The target was a single-stranded DNA-binding protein from Cellulosilyticum. The site lay across its β-strands and adjoining loops, where aromatic side chains sit among polar ones.

Target sequence: MNQVNLMGNVTRDLELKESATHHKYVQFVLAVNPIGSKDRSADFINMVAFGTQAERLSSYVQKGTKLAVSGHLASESYVNKDGAQRTSTNVVIETFELVGKNKSKVKEEAVEA

Starting 87-residue minibinder: MSEEKRRLLKETQLKLADKMIRVLKEEAKDASKTIKELEELKKEIKKDPEATALRAIDIFFKVMEKYPHTGVASGFGMFQLIEEILQ

The predicted pose of the binder on its target:
């Protein structure tokens, strides 16, 4: 089982990126406070989203936006172009919700699809 | 491109393809067509990793989009390395 549920604030404005073959993705950092933390100590969690989710995130999300995220951990080790060992861990976003904002009803978007 | 970068490009593409094949076999339902496409891609990478790289990027990204609830995206760092090598 590999499932993560997080709630936190986006640390800076998102940049919608393109692969060399024009596929859309975003990478960003979510600041997640431990439950009961009052000293503003946050965990900074690397996030990634692909395709339609990346486009939706870039449209609705800005610095400071509070998100509820469901996804999974993706961790890997590899050797980079300089010969150094790299380890990275990201949450791959499967679903997200804006916290404390109004939501557009999905039915209107589905009718246009 | 240097011979060292070309070797790293080939190795990284093959490792990513192998990882995706393994994950799809273990975690995805009805992925046989995608697994076959990745196996064929590996043959092309072995023959000419530089000429294959853009097609490989396209395929790898589509796999990550198609199977978002599997672990295939744990290879995203290797995917980014492939793009960095090509720049």
């Amino acid at each position: 089982m590999n499932q993560v549920n997080l709630m936190g604030n986006v640390t800076r404005d998102l940049e919608l990126k393109e692969s060399a073959t024009h596929h859309k993705y975003v990478q960003f950092v979510l600041a997640v406070n431990p439950i009961g933390s009052k000293d503003r100590s946050a965990d900074f969690i690397n996030m990634v989203a692909f395709g339609t989710q990346a486009e939706r995130l870039s449209s609705y999300v800005q610095k400071g936006t509070k998100l509820a995220v469901s996804g999974h951990l993706a961790s890997e080790s590899y050797v980079n172009k300089d010969g150094a060992q790299r380890t990275s861990t990201n949450v791959v976003i499967e679903t997200f919700e804006l916290v404390g904002k109004n939501k557009s009803k999905v039915k209107e978007e589905a009718v246009e699809a | 491109m240097s011979e060292e970068k070309r070797r790293l490009l080939k190795e990284t593409q093959l490792k990513l393809a192998d990882k995706m094949i393994r994950v799809l076999k273990e975690e995805a339902k009805d992925a046989s067509k995608t697994i076959k496409e990745l196996e064929e891609l590996k043959k092309e990478i072995k023959k000419d990793p530089e000429a294959t790289a853009l097609r490989a990027i396209d395929i790898f990204f589509k796999v990550m989009e198609k199977y978002p609830h599997t672990g295939v995206a744990s290879g995203f760092g290797m995917f980014q390395l492939i793009e960095e090598i090509l720049q």

The binder met this surface mainly through helices 3 and 4 and the loop between them, covering target Y25 and F50 and reaching T21 and H23 on one flank and E76 and Y78 on another. All structures and outcomes described here were computational predictions, and none was measured.

The first mutant combined P68→N, at a loop proline that only grazed target H72 and E94, with Q80→Y, at a helix 4 glutamine hydrogen-bonded to target Q27. Predicted binding was weaker than for the starting design. The mutant could not be placed reliably on the target, and the effects of the two mutations could not be separated.

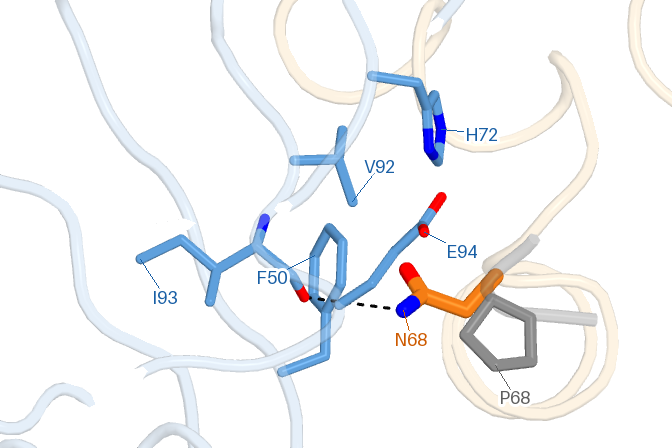
Binder P68→N near target F50, H72, V92, I93 and E94, with the old side chain gray, the new one orange and target residues blue. Each close-up shows one of several predicted models, with close polar atoms joined by dashes; only those that persist from model to model count as bonds in the text.

F61→V and F76→V together replaced two binder phenylalanines. F61 in helix 3 had rested against target H23, Y25 and F50, and F76 in helix 4 against target Y25, Q27, V48 and F50. Computed binding went down sharply, and no dependable complex emerged. Valines were probably too short to cover the aromatic patch, although the share of each mutation was unclear.

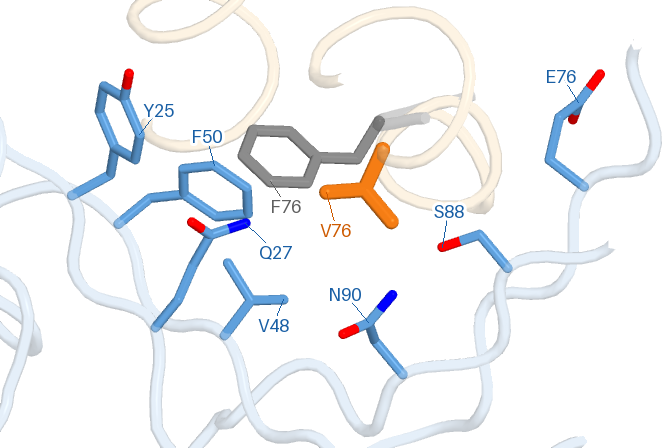
Binder F76→V with target residues including Y25, Q27, V48 and F50.

Q80→F exchanged the binder's hydrogen-bonding partner for target Q27 for an aromatic ring. Predicted binding was essentially unchanged, and the starting design remained the incumbent. The ring lay against target Y25 and Q27, while binder A73 lost contact with target F50 and binder F76 with target Q27. The new packing may have just offset these losses.

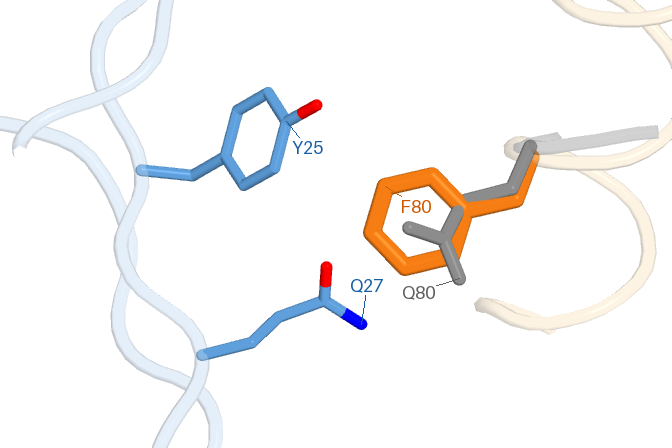
Binder Q80→F beside target Y25 and Q27.

In helix 4, G77→Y added a ring to a glycine that made a backbone hydrogen bond with target E76. The modelled interface deteriorated severely, leaving no trustworthy arrangement of the chains. With the backbone so near the target strand, there was probably no room for a side chain this large.

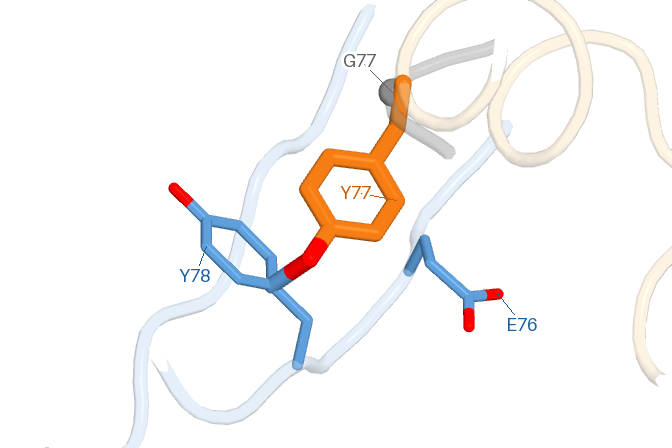
Binder G77→Y beside target E76 and Y78.

L54→K put a charge on helix 3 where leucine had leaned on target T21. Computed binding went down. The binder's position became uncertain, but a plausible explanation was that leucine suited the threonine's methyl group better than a flexible, charged lysine did.

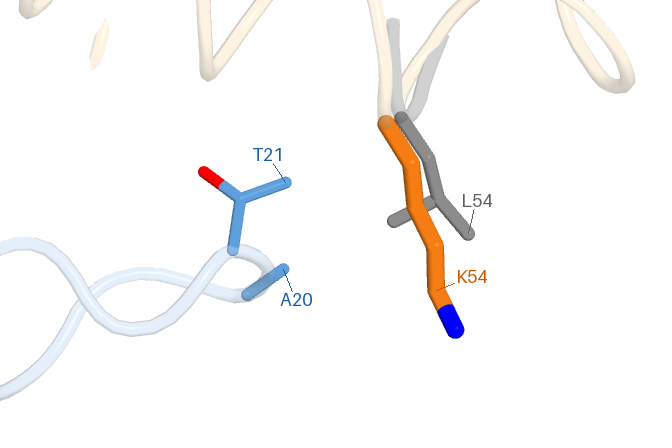
Binder L54→K near target A20 and T21.

The next mutant paired F61→Y, at the ring touching target H23, Y25 and F50, with L81→G, at a helix 4 leucine touching target Y78, N80 and K81. Predicted binding was much weaker, and new contacts could not be assigned. Burying a hydroxyl could have been costly, as could losing the leucine's packing and helix-forming tendency.

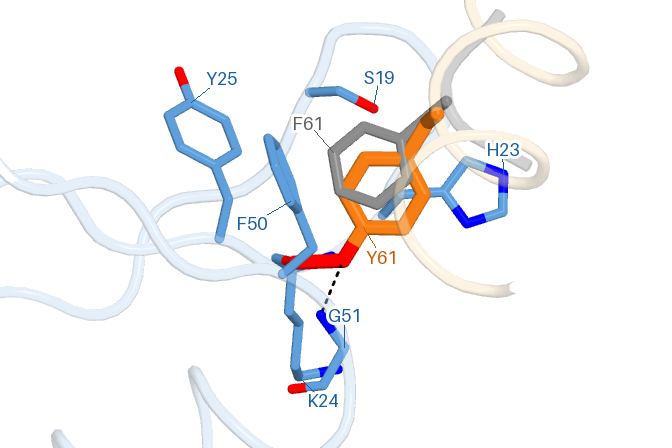
Binder F61→Y with target residues including H23, Y25 and F50.

D58→V altered a helix 3 aspartate that lay against target T21 and hydrogen-bonded to target H23. Computed binding fell steeply. No reliable structure resulted, but valine's side chain cannot hydrogen-bond and is less suited to helices than most, so the loss may have reflected a missing polar anchor or a disturbed helix.

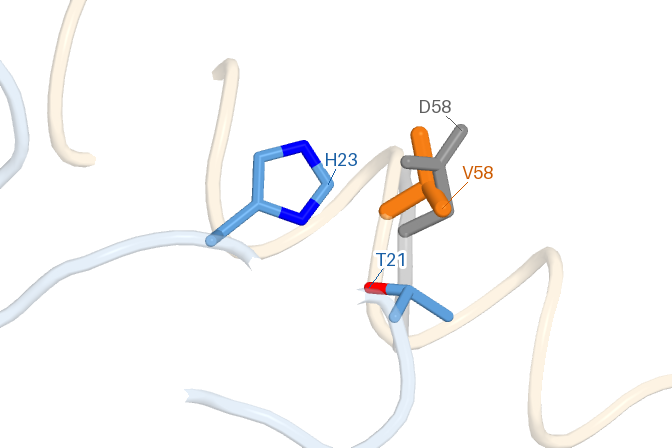
Binder D58→V beside target T21 and H23.

With Q80→E, the amide bonded to target Q27 became a carboxylate of similar size. Computed binding stayed about level, and the mutation was not retained. Glutamate kept a hydrogen bond to target Q27, suggesting that an acceptor of the same reach served equally well, even when charged.

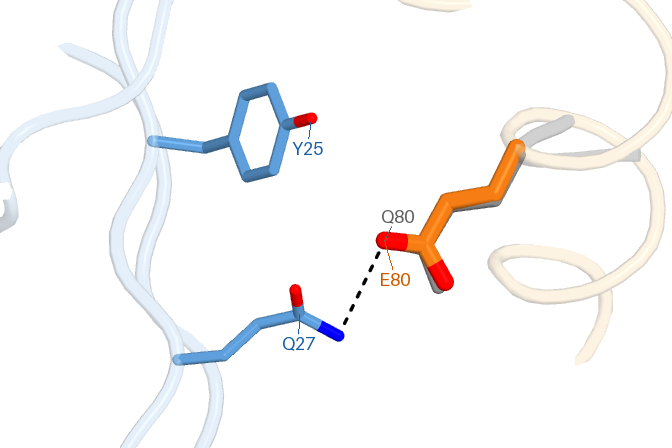
Binder Q80→E next to target Y25 and Q27.

A73→W enlarged a helix 4 alanine that sat against target F50 and V92. The modelled interface deteriorated, and the binder had no well-defined placement. Although these neighbours were hydrophobic, the space beside them probably fitted a methyl group better than an indole.

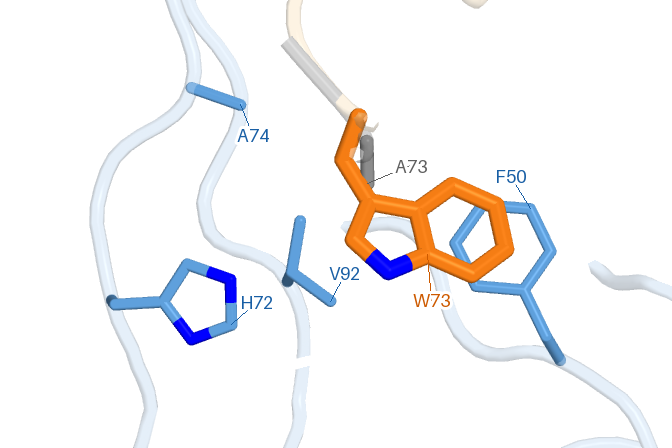
Binder A73→W among target F50, H72, A74 and V92.

G77→S gave a small polar side chain to the glycine whose backbone bonded to target E76. Predicted binding hardly moved, so the incumbent stood. Serine preserved that bond, added hydrogen bonds to target E76 and S88, and touched target E76 and Y78, while binder L81 lost its contact with target Y78. A small residue evidently fitted, but its extra contacts brought no clear net benefit.

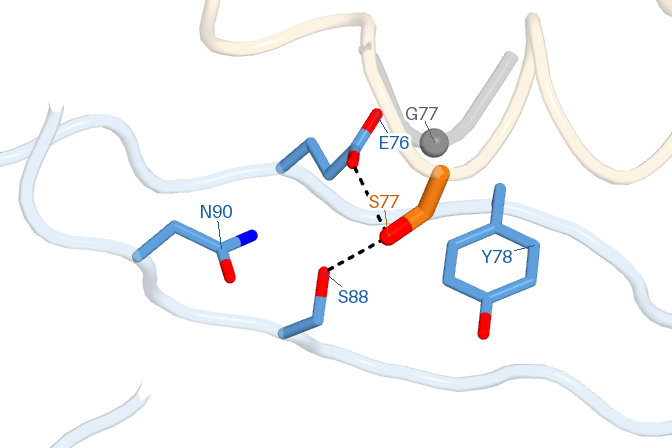
Binder G77→S with target E76, Y78, S88 and N90.

L54→Q placed a neutral amide at the leucine adjoining target T21. Predicted binding was far weaker, with no credible model of the complex. Since lysine had also been unfavorable, the likely common cause was lost hydrophobic character rather than charge, though why glutamine cost more was unexplained.

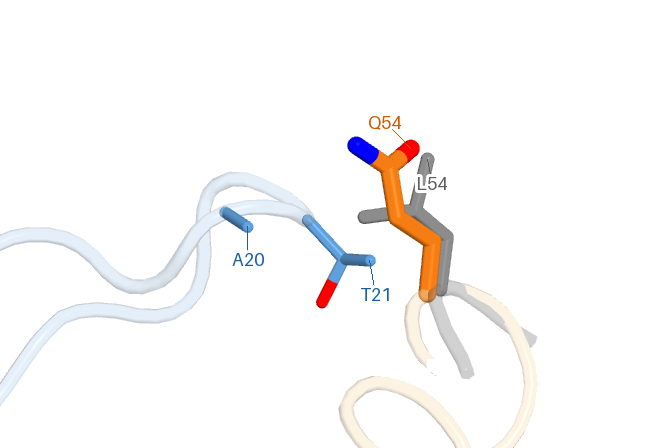
Binder L54→Q beside target A20 and T21.

I57→Y changed a helix 3 isoleucine that had only marginal contact with target S19, A20 and T21. Computed binding dropped heavily, and the bound geometry was unresolved. The old contacts did not account for so large an effect; tyrosine may have crowded the target loop or disrupted the binder's own packing.

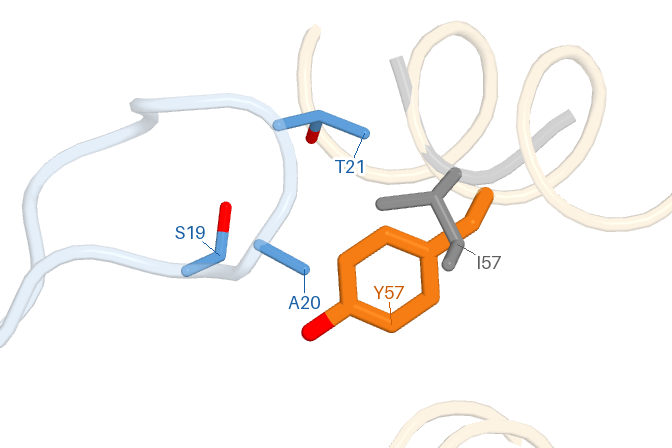
Binder I57→Y near target S19, A20 and T21.

F61→Q, made alone, replaced the ring lying against target H23, Y25 and F50. The modelled interface deteriorated greatly, and the chains could not be positioned with confidence. This mutant isolated the importance of binder F61, presumably because a flexible amide could not reproduce its broad nonpolar face against the target's rings.

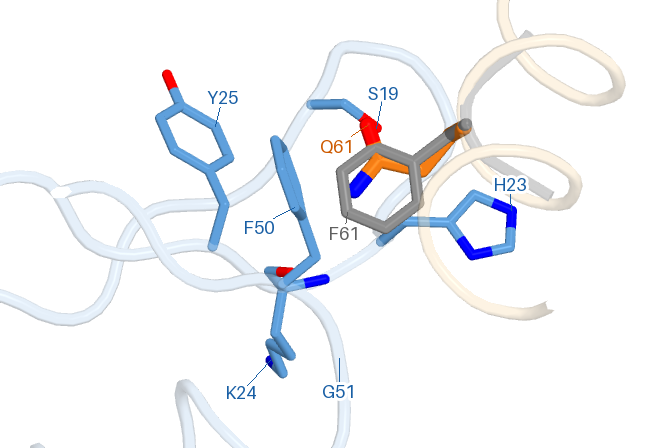
Binder F61→Q with target residues including S19, H23, Y25 and F50.

In helix 4, F79→L substituted leucine for a phenylalanine in contact with target S19. Predicted binding was much stronger, and this mutant became the incumbent. The leucine itself made no persistent contact with the target. Instead, binder F61 reached target S19, binder D58 gained a backbone hydrogen bond with target H23, and binder E65 also hydrogen-bonded to that histidine. Removing the bulky ring may have allowed helix 3 to settle more closely onto the site.

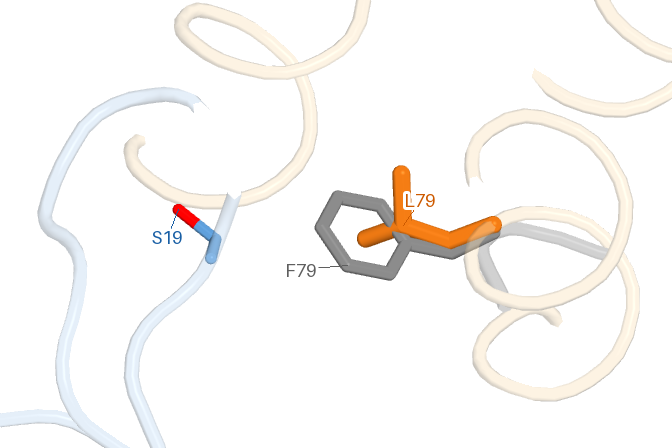
Binder F79→L beside target S19.

On that background, F61→W was combined with F76→L. Binder F61 had touched target S19, H23, Y25 and F50, and binder F76 had touched target Y25, Q27, V48 and F50. Computed binding went down. Tryptophan kept the same partners, whereas leucine retained only target V48 and F50. Backbone hydrogen bonds from binder D58 to target H23 and from binder G75 to target E76 also disappeared. Reduced coverage by leucine or displacement by tryptophan could have been responsible.

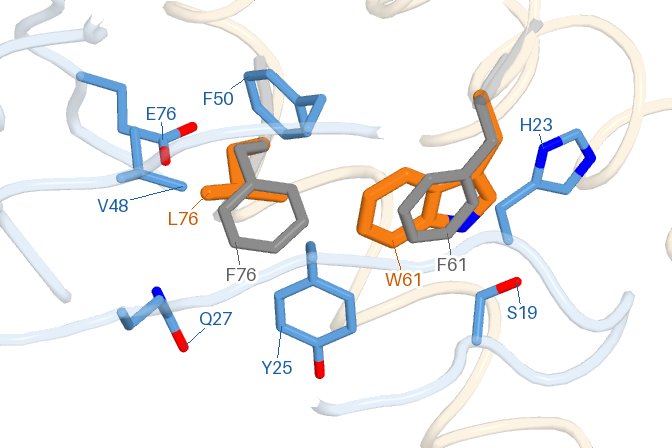
Binder F61→W and F76→L with target residues including H23, Y25, Q27, V48 and F50.

L81→V shortened the helix 4 leucine that, in the incumbent, rested on target Y78 and N80. The modelled interface improved, and the mutation was carried forward with F79→L. Valine kept both partners, and binder L8 in helix 1 gained contact with target V79. However, binder G75 and M78 lost backbone hydrogen bonds to target E76, and binder E84 lost a salt bridge with target K81. A compact side chain may have fitted this flank better, but the contacts alone did not explain the gain.

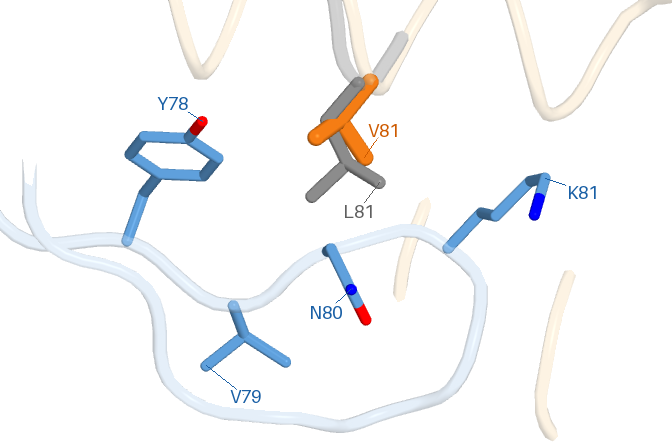
Binder L81→V alongside target Y78, V79, N80 and K81.

P68→V and S74→E were then introduced together. The loop proline had lightly brushed target H72 and E94, and the helix 4 serine had been similarly peripheral to target A74, S75 and E76. Computed binding went up, and both mutations entered the incumbent. Valine skimmed target H72, V92, I93 and E94, while glutamate packed against target A74. Its longer side chain may have added useful surface, but neither mutation was tested alone, so the gain belonged to the pair.

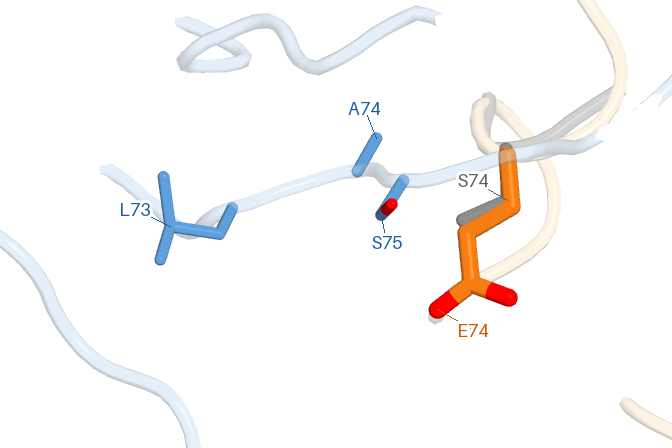
Binder S74→E near target L73, A74 and S75.

F76→I put a branched aliphatic residue in place of the ring spanning target Y25, Q27, V48 and F50. Predicted binding was weaker than the incumbent's. Isoleucine still touched target Y25 and F50 and made a backbone hydrogen bond with target E76, but no longer reached target Q27 or V48. Like leucine earlier, it covered only part of the patch, suggesting that the ring's breadth mattered beyond its hydrophobicity.

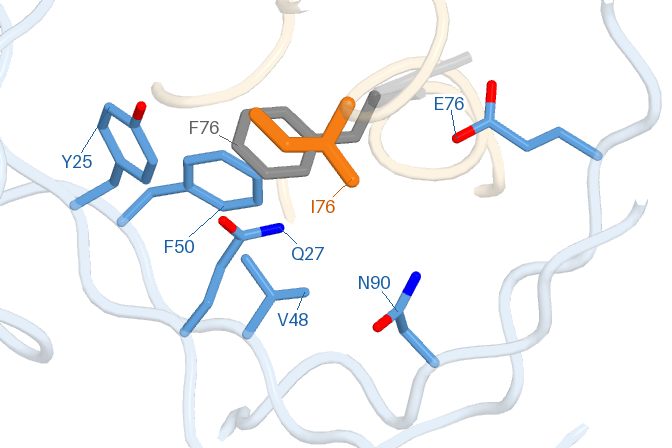
Binder F76→I with target residues including Y25, Q27, V48 and F50.

Q80→Y, this time on its own, replaced the glutamine hydrogen-bonded to target Q27. The modelled interface deteriorated, and the incumbent was kept. Tyrosine lost the bond and made only glancing contact with target Y25. In the starting background, glutamate had preserved the bond and phenylalanine had substituted packing, so tyrosine probably fell short because it did neither.

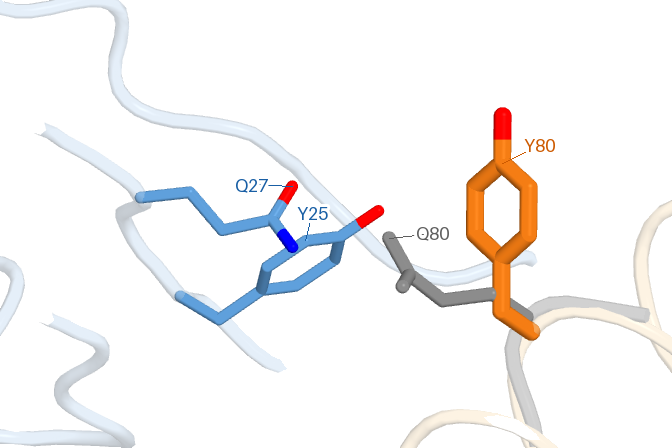
Binder Q80→Y beside target Y25 and Q27.

The best design overall carried P68→V, S74→E, F79→L and L81→V. Its interface was modelled with confidence, and its predicted binding was far stronger than that of the starting design.

Final sequence: MSEEKRRLLKETQLKLADKMIRVLKEEAKDASKTIKELEELKKEIKKDPEATALRAIDIFFKVMEKYVHTGVAEGFGMLQVIEEILQ

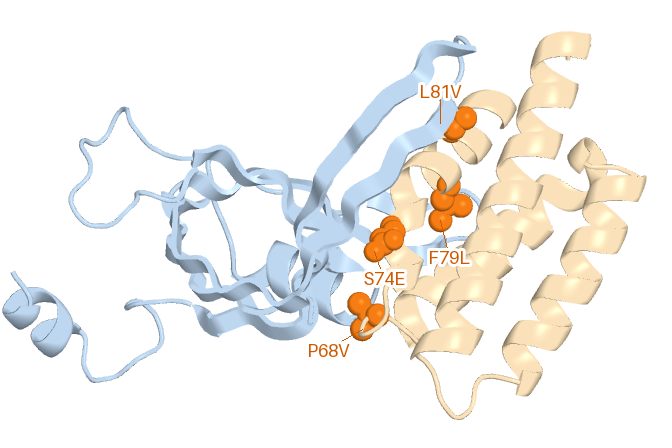
The whole final complex, with the target pale blue, the binder pale orange and side chains that differ from the start as orange spheres.

For this target, the predictions favored phenylalanines at binder positions 61 and 76 to cover the patch around target Y25 and F50. They also favored aspartate at 58 to hydrogen-bond with target H23, and aliphatic residues at 54 and 57 near target T21. Small residues suited the close approaches, with alanine at binder position 73 and glycine or serine at 77. Binder position 80 accepted glutamine or glutamate bonded to target Q27, or phenylalanine packed against it.

The computed gains came from around this core: smaller hydrophobic residues at binder positions 79 and 81, most notably leucine at 79, and valine at 68 together with glutamate at 74. The predictions argued against removing either central ring, placing large aromatics at binder positions 57, 73 or 77, introducing polar residues at 54, or using valine at 58 or tyrosine at 80.